Engineer: The target is a phage ABA sandwich domain-containing protein from Bragavirus, possibly just one domain of it: MISAESVFELNKKVAKKLGLDVVCFRHNFEIRERGSWTIFNPCFNVSQAWDIMYKHNISINFEEGISPAAFKNLKHTAHNVFTFDLEASHENALIAAMLVFVGE

The starting binder is a nanobody: EVQLVESGGGLVQPGGSLRLSCTASGMISIIGHAGWYRQAPGNQRELAATIYGDELSVYADSVKGRFTISRDKNTVYLQMNSLKPEDTAVYYCHLAVSDYYDYEYDYWGQGTQVTVSS

Where does it sit?

Analyst: On a helical face with the target's charged E9, K12, K13 and K16 beside its hydrophobic L10, I95, L99 and V102, and on the strand carrying L86 and E87. The binder's CDR2 covers the hydrophobic patch, CDR3 reaches the lysines, and CDR1 and the framework also make contact. Numbering is sequential along each chain, with no antibody scheme. All structures and binding outcomes here are computational estimates, and none has been measured.

Engineer: What does H33S do in the binder's CDR1?

Analyst: It is predicted to be beneficial. The histidine packs against the target's K13, whereas serine only grazes K13 and E9. The binder's E104 gains salt bridges to the target's K12 and K13, so removing the ring may free room for charge pairing. This variant becomes the current lead.

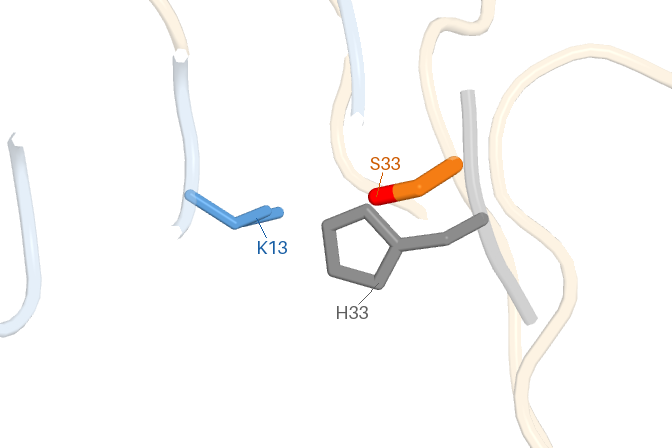
H33S beside the target's K13, with the old side chain gray, the new one orange and target residues blue. The close-ups each come from a single predicted structure, whose polar contacts are dashed; only those that persist from model to model count as bonds in the text.

Engineer: And G53N, in CDR2?

Analyst: This variant is less likely to bind, by the model. Glycine lies lightly against the target's S6 and E9. With asparagine the binder adopts a different pose, where the new side chain meets the target's W37. The current lead may not accommodate it in the original position.

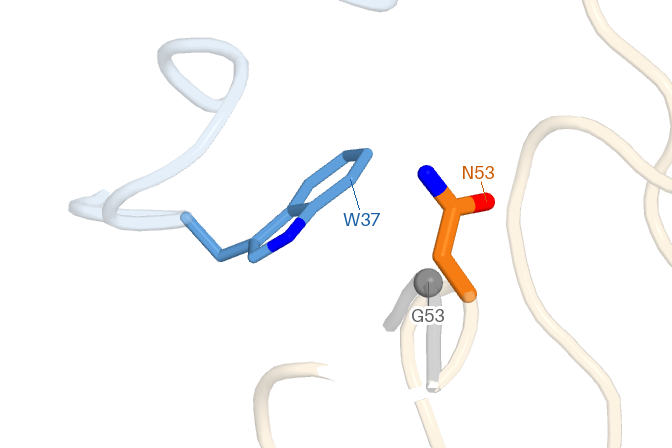
G53N with the target's W37, the old binder laid onto the new pose.

Engineer: What about Y52K next door?

Analyst: It is predicted to be highly damaging. Tyrosine packs against the target's L10, K13, L99 and V102, and its backbone hydrogen-bonds to S6. Lysine yields no reliable pose, plausibly because it puts a positive charge in a greasy patch beside the target's K13.

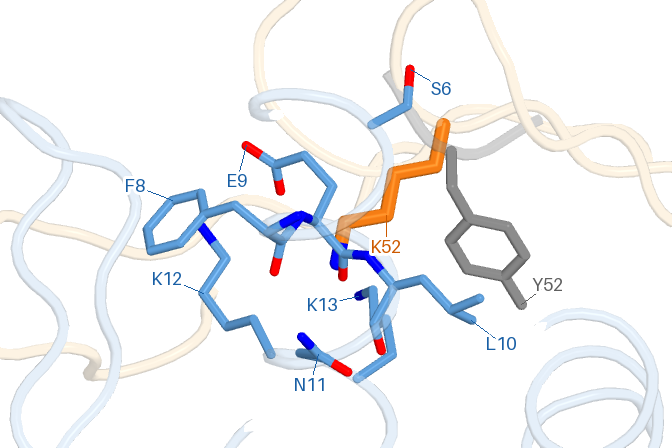
Y52K laid onto the earlier pose, among target residues including S6, L10 and K13.

Engineer: How does V58N fare, further along CDR2?

Analyst: The modelled interaction gets much weaker. Valine rests on the target's L86, and with asparagine the model cannot place the binder with confidence. A polar amide is probably a poor partner for that leucine.

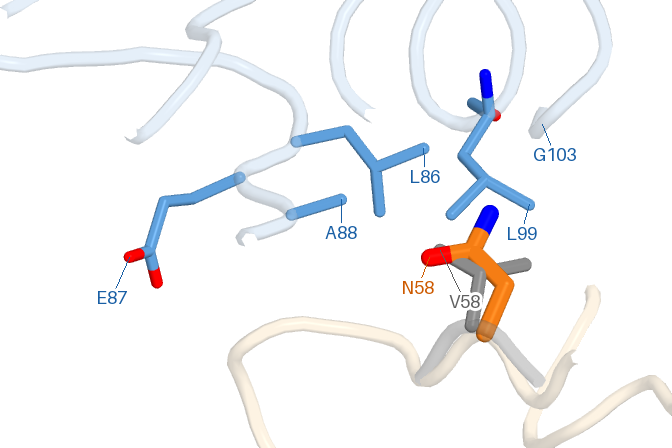
V58N laid onto the earlier pose, near the target's L86, E87 and L99.

Engineer: What happens with A96G in CDR3?

Analyst: It is predicted to diminish binding. Alanine only brushes the target's K13, yet glycine leaves the pose uncertain. So faint a contact doesn't explain the result, though glycine might loosen the base of the loop.

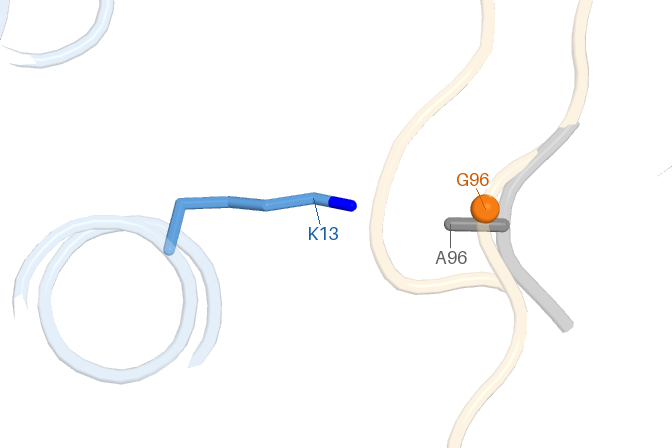
A96G laid onto the earlier pose, with the target's K13.

Engineer: And D102H, in the same loop?

Analyst: That is predicted to be deleterious. In the current lead, aspartate makes only glancing contact with the target's C24, F25 and R26. Histidine holds no consistent contact, and the pose shifts. Losing a negative charge near the target's arginine may be the reason.

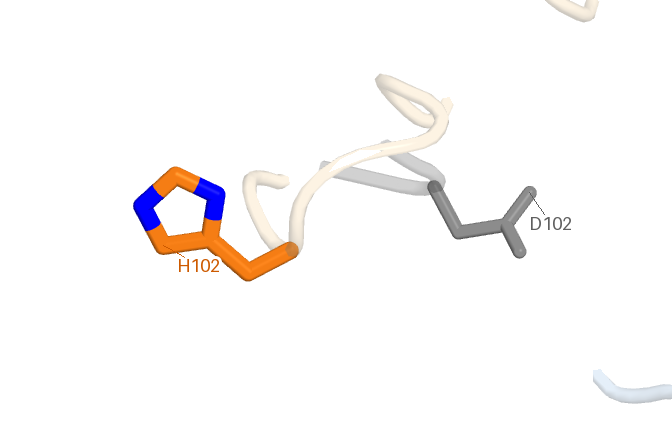
D102H with the old binder laid onto the new pose and no target residue close enough to draw.

Engineer: Back at the binder's position 53, what does G53Q do?

Analyst: The modelled interaction gets weaker. Glycine's light touch on the target's S6 and E9 gives way to no dependable pose. Glutamine may be too long to fit against that helix.

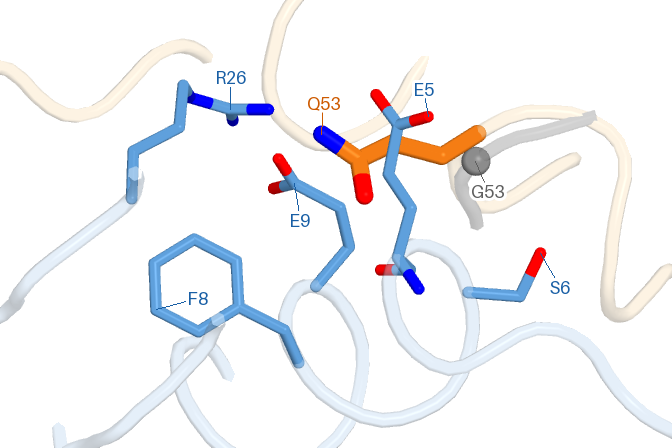
G53Q laid onto the earlier pose, near target residues including E5, S6 and E9.

Engineer: And G53R?

Analyst: It is far less likely to bind, by the model. Arginine could in principle pair with the target's E5 or E9, but no convincing pose emerges. Its bulk, where glycine just skims the surface, probably outweighs the attraction. The current lead still carries only H33S.

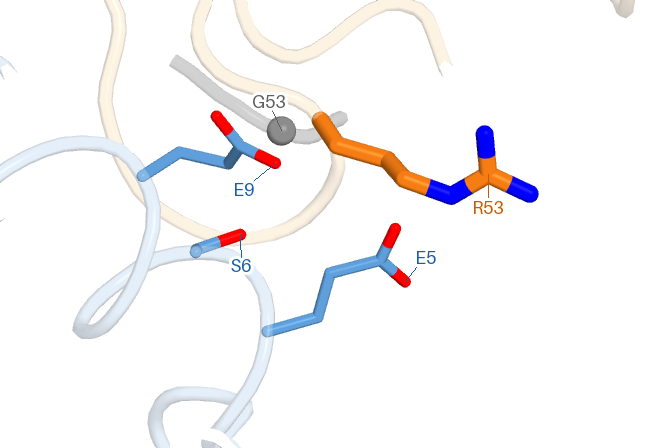
G53R laid onto the earlier pose, with the target's E5, S6 and E9.

Engineer: What does G32S do in CDR1?

Analyst: It is predicted to boost binding. Glycine hardly reaches the target's E9 and R26, while serine packs against E9 and hydrogen-bonds to K13. The binder's S33 also gains a hydrogen bond to that lysine, and its Y59 and D61 bond to the backbone of the target's E87 and F84, respectively. Some packing by the binder's I30, Y52 and E55 is lost, but small hydroxyl groups seem to suit this charged spot. The current lead is now G32S+H33S.

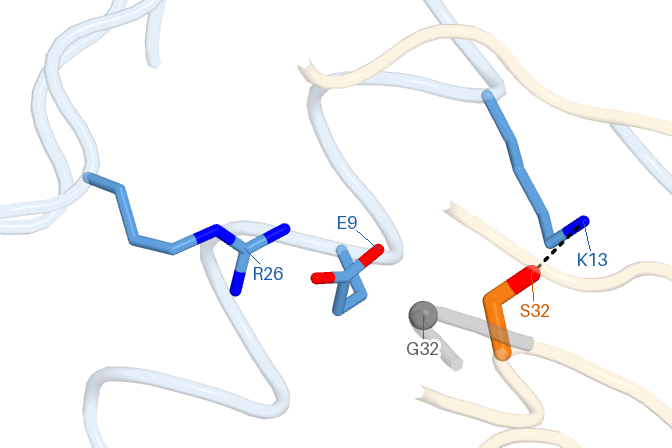
G32S with the target's E9, K13 and R26.

Engineer: How about D102E?

Analyst: It is predicted to be deleterious. Aspartate now forms salt bridges with the target's K12 and R26, despite lying near the like-charged E9. Glutamate keeps all that and adds packing on the target's F8, K12 and C24, while the binder's I30 and S98 regain contacts. These changes don't account for the loss, and they show that more contact need not mean a better prediction.

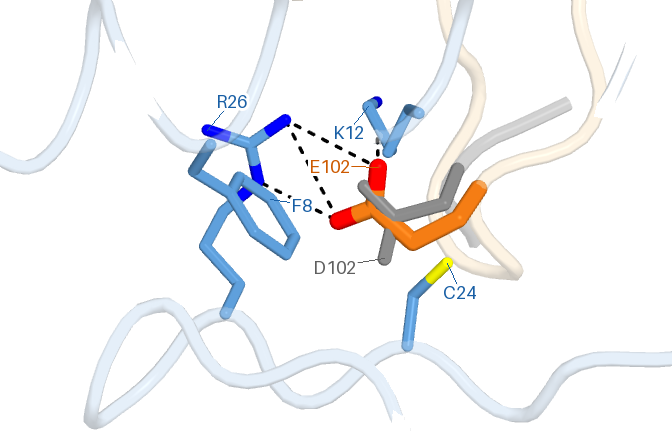
D102E with the target's F8, K12, C24 and R26.

Engineer: What comes of E55R in CDR2?

Analyst: It is predicted to diminish binding. Glutamate only grazes the target's I2 in this lead. With arginine the binder sits differently, and the new residue brushes the target's G35. A long, positive side chain may fit poorly by the target's N-terminus, though the contacts say little.

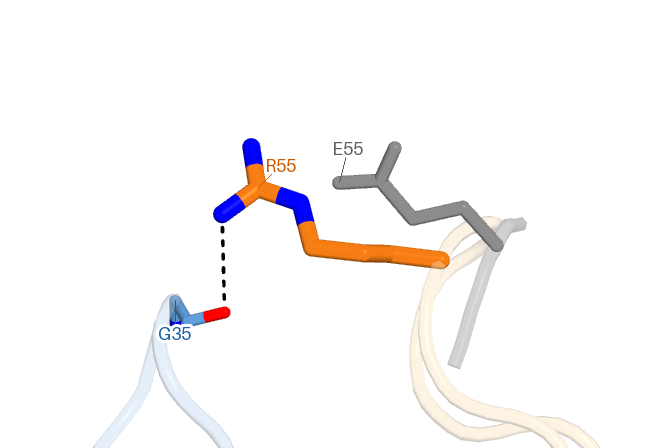
E55R with the target's G35, the old binder laid onto the new pose.

Engineer: And L56E beside it?

Analyst: The model makes this variant less likely to bind. Leucine nestles among the target's I2, I95 and L99. With glutamate the pose changes and the residue lands on the target's W37, presumably because burying a charge in the hydrophobic patch is costly.

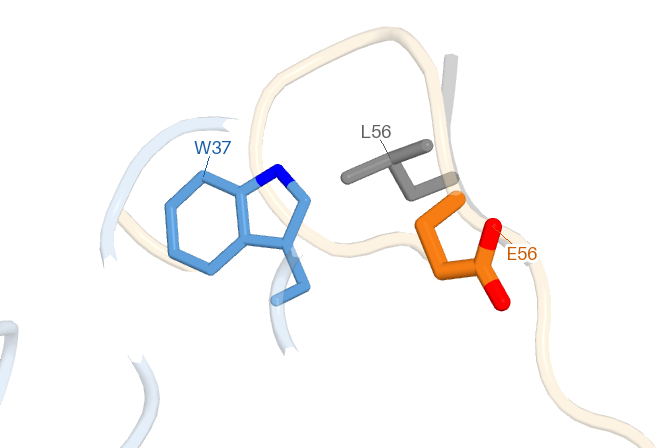
L56E with the target's W37, the old binder laid onto the new pose.

Engineer: What about Y52I?

Analyst: It is predicted to be advantageous. Tyrosine packs on the target's K13, L99 and V102, whereas isoleucine gives up V102 and adds E9 and L10. The binder's S32 gains a hydrogen bond to the target's E9, its I30 and E55 recover their packing, and its D102 is no longer close to that glutamate. A compact hydrophobic side chain may let the neighbours settle better. The current lead becomes G32S+H33S+Y52I.

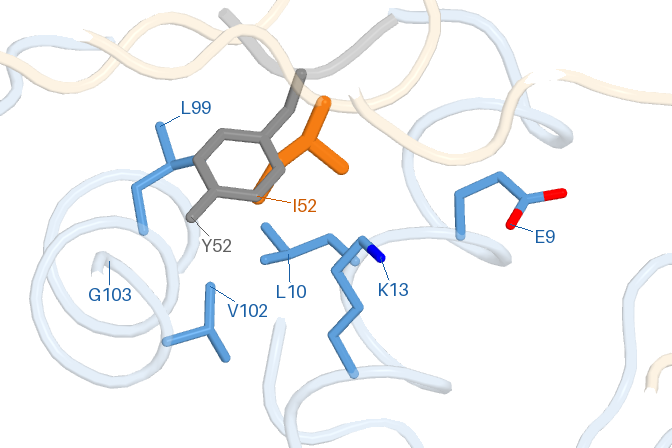
Y52I among target residues including E9, L10, K13 and L99.

Engineer: Returning to CDR1, what does S33W do?

Analyst: It is predicted to be severely damaging. Serine both packs against and hydrogen-bonds to the target's K13, and tryptophan keeps only the packing. The binder's S32 and E104 also lose their hydrogen bond and salt bridge to that lysine. As with the original histidine, a ring here seems to obstruct the polar contacts around it.

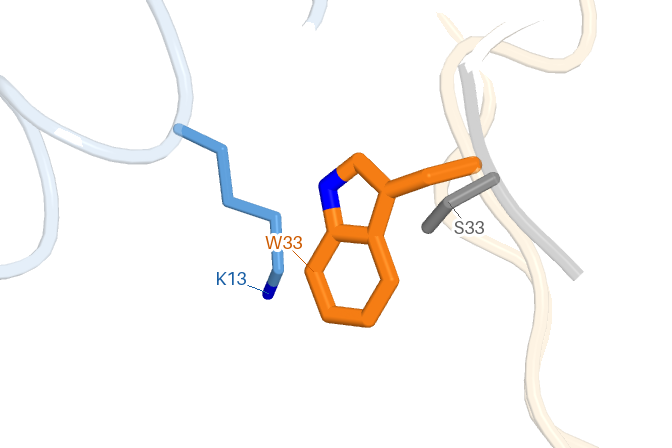
S33W with the target's K13.

Engineer: How does E55V compare?

Analyst: It is predicted to be neutral. Glutamate now packs on the target's I2 and S6 and hydrogen-bonds to S3 and S6, while valine scarcely touches I2 and S6. The binder's D54 picks up a bond to the target's S6, which may compensate. Near the target's E9, the binder's S32 loses its bond and its E104 sheds a like-charge contact. Glutamate looks replaceable, but the current lead keeps it.

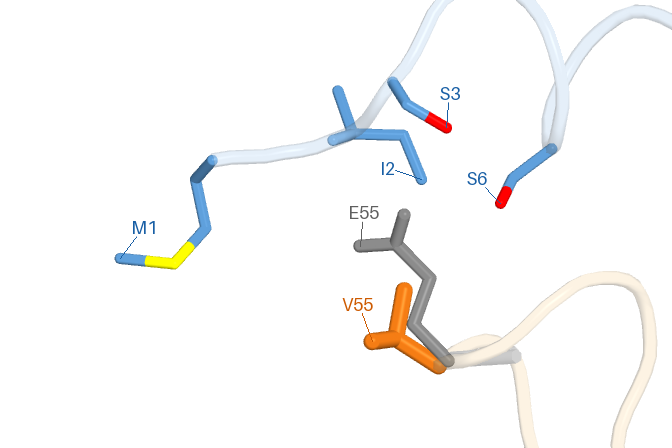
E55V with the target's M1, I2, S3 and S6.

Engineer: And I52T?

Analyst: The modelled interaction gets far weaker. Isoleucine packs against the target's E9, L10, K13 and L99, but threonine gives no trustworthy pose. It is similarly branched, yet smaller and polar. Taken with the lysine result, this suggests the position needs a substantial nonpolar surface.

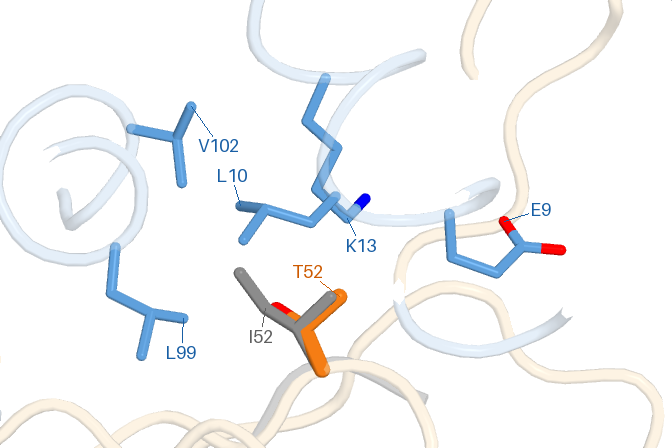
I52T laid onto the earlier pose, with the target's E9, L10, K13, L99 and V102.

Engineer: What does G53N do on the current lead?

Analyst: Here it is predicted to be strongly beneficial. Glycine only skims the target's S6, while asparagine packs on E5, S6 and E9 and hydrogen-bonds to S6. The binder's I52 loses its packing on the target's L10 and L99, and a backbone bond to the target's E87 from the binder's Y59 is replaced by one from its K64. The binder's D102 gains the target's F8 but again lies near E9.

The same swap was unfavorable before G32S and Y52I were present. A smaller neighbour at 52 may make room for it, but no variant separates those two influences. It joins the current lead.

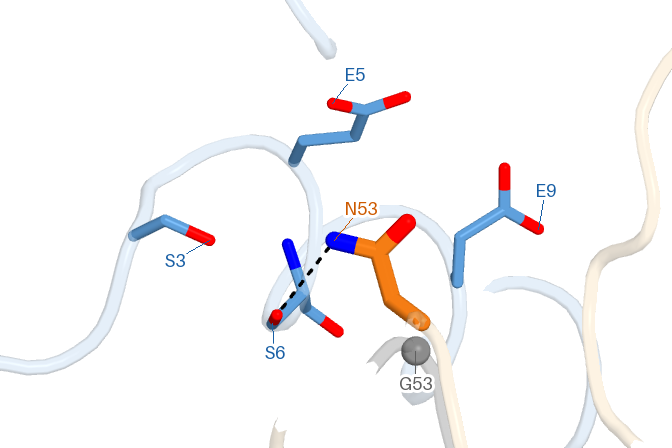
G53N with the target's S3, E5, S6 and E9.

Engineer: Which design comes out best overall?

Analyst: G32S+H33S+Y52I+G53N, which has a confidently modelled interface and is predicted to bind far better than the start: EVQLVESGGGLVQPGGSLRLSCTASGMISIISSAGWYRQAPGNQRELAATIINDELSVYADSVKGRFTISRDKNTVYLQMNSLKPEDTAVYYCHLAVSDYYDYEYDYWGQGTQVTVSS

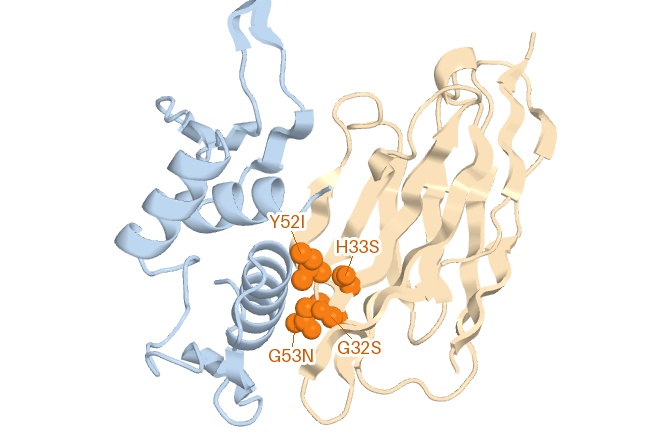
The whole final complex, with the target pale blue, the binder pale orange and side chains that differ from the start as orange spheres.

Engineer: So what does this target want from a binder?

Analyst: The predictions favor hydrophobic side chains at the binder's 52, 56 and 58: isoleucine against the target's E9 and K13 beside the hydrophobic patch, leucine on its I2, L10, I95 and L99, and valine on its L86 and L99. They favor small hydrogen-bonding residues along the target's first helix, with serines at the binder's 32 and 33 serving the target's E9 and K13. Asparagine at the binder's 53 suits the target's S6, but is favored only with S32 and I52 in place.

In CDR3, aspartate is preferred at 102, facing the target's K12 and R26. The binder's E104 and D106 pair with the target's K13 and K16, and its K64 with the target's E87, though no swap tests those positions. The binder's 55 accepts glutamate or valine.

On the binder, the predictions argue against lysine or threonine at 52, charge or polarity like that of glutamate at 56 and asparagine at 58, and rings at 33. They also disfavor arginine at 55, glycine at 96, histidine or glutamate at 102, and long side chains at 53, although those were tried only on an early lead.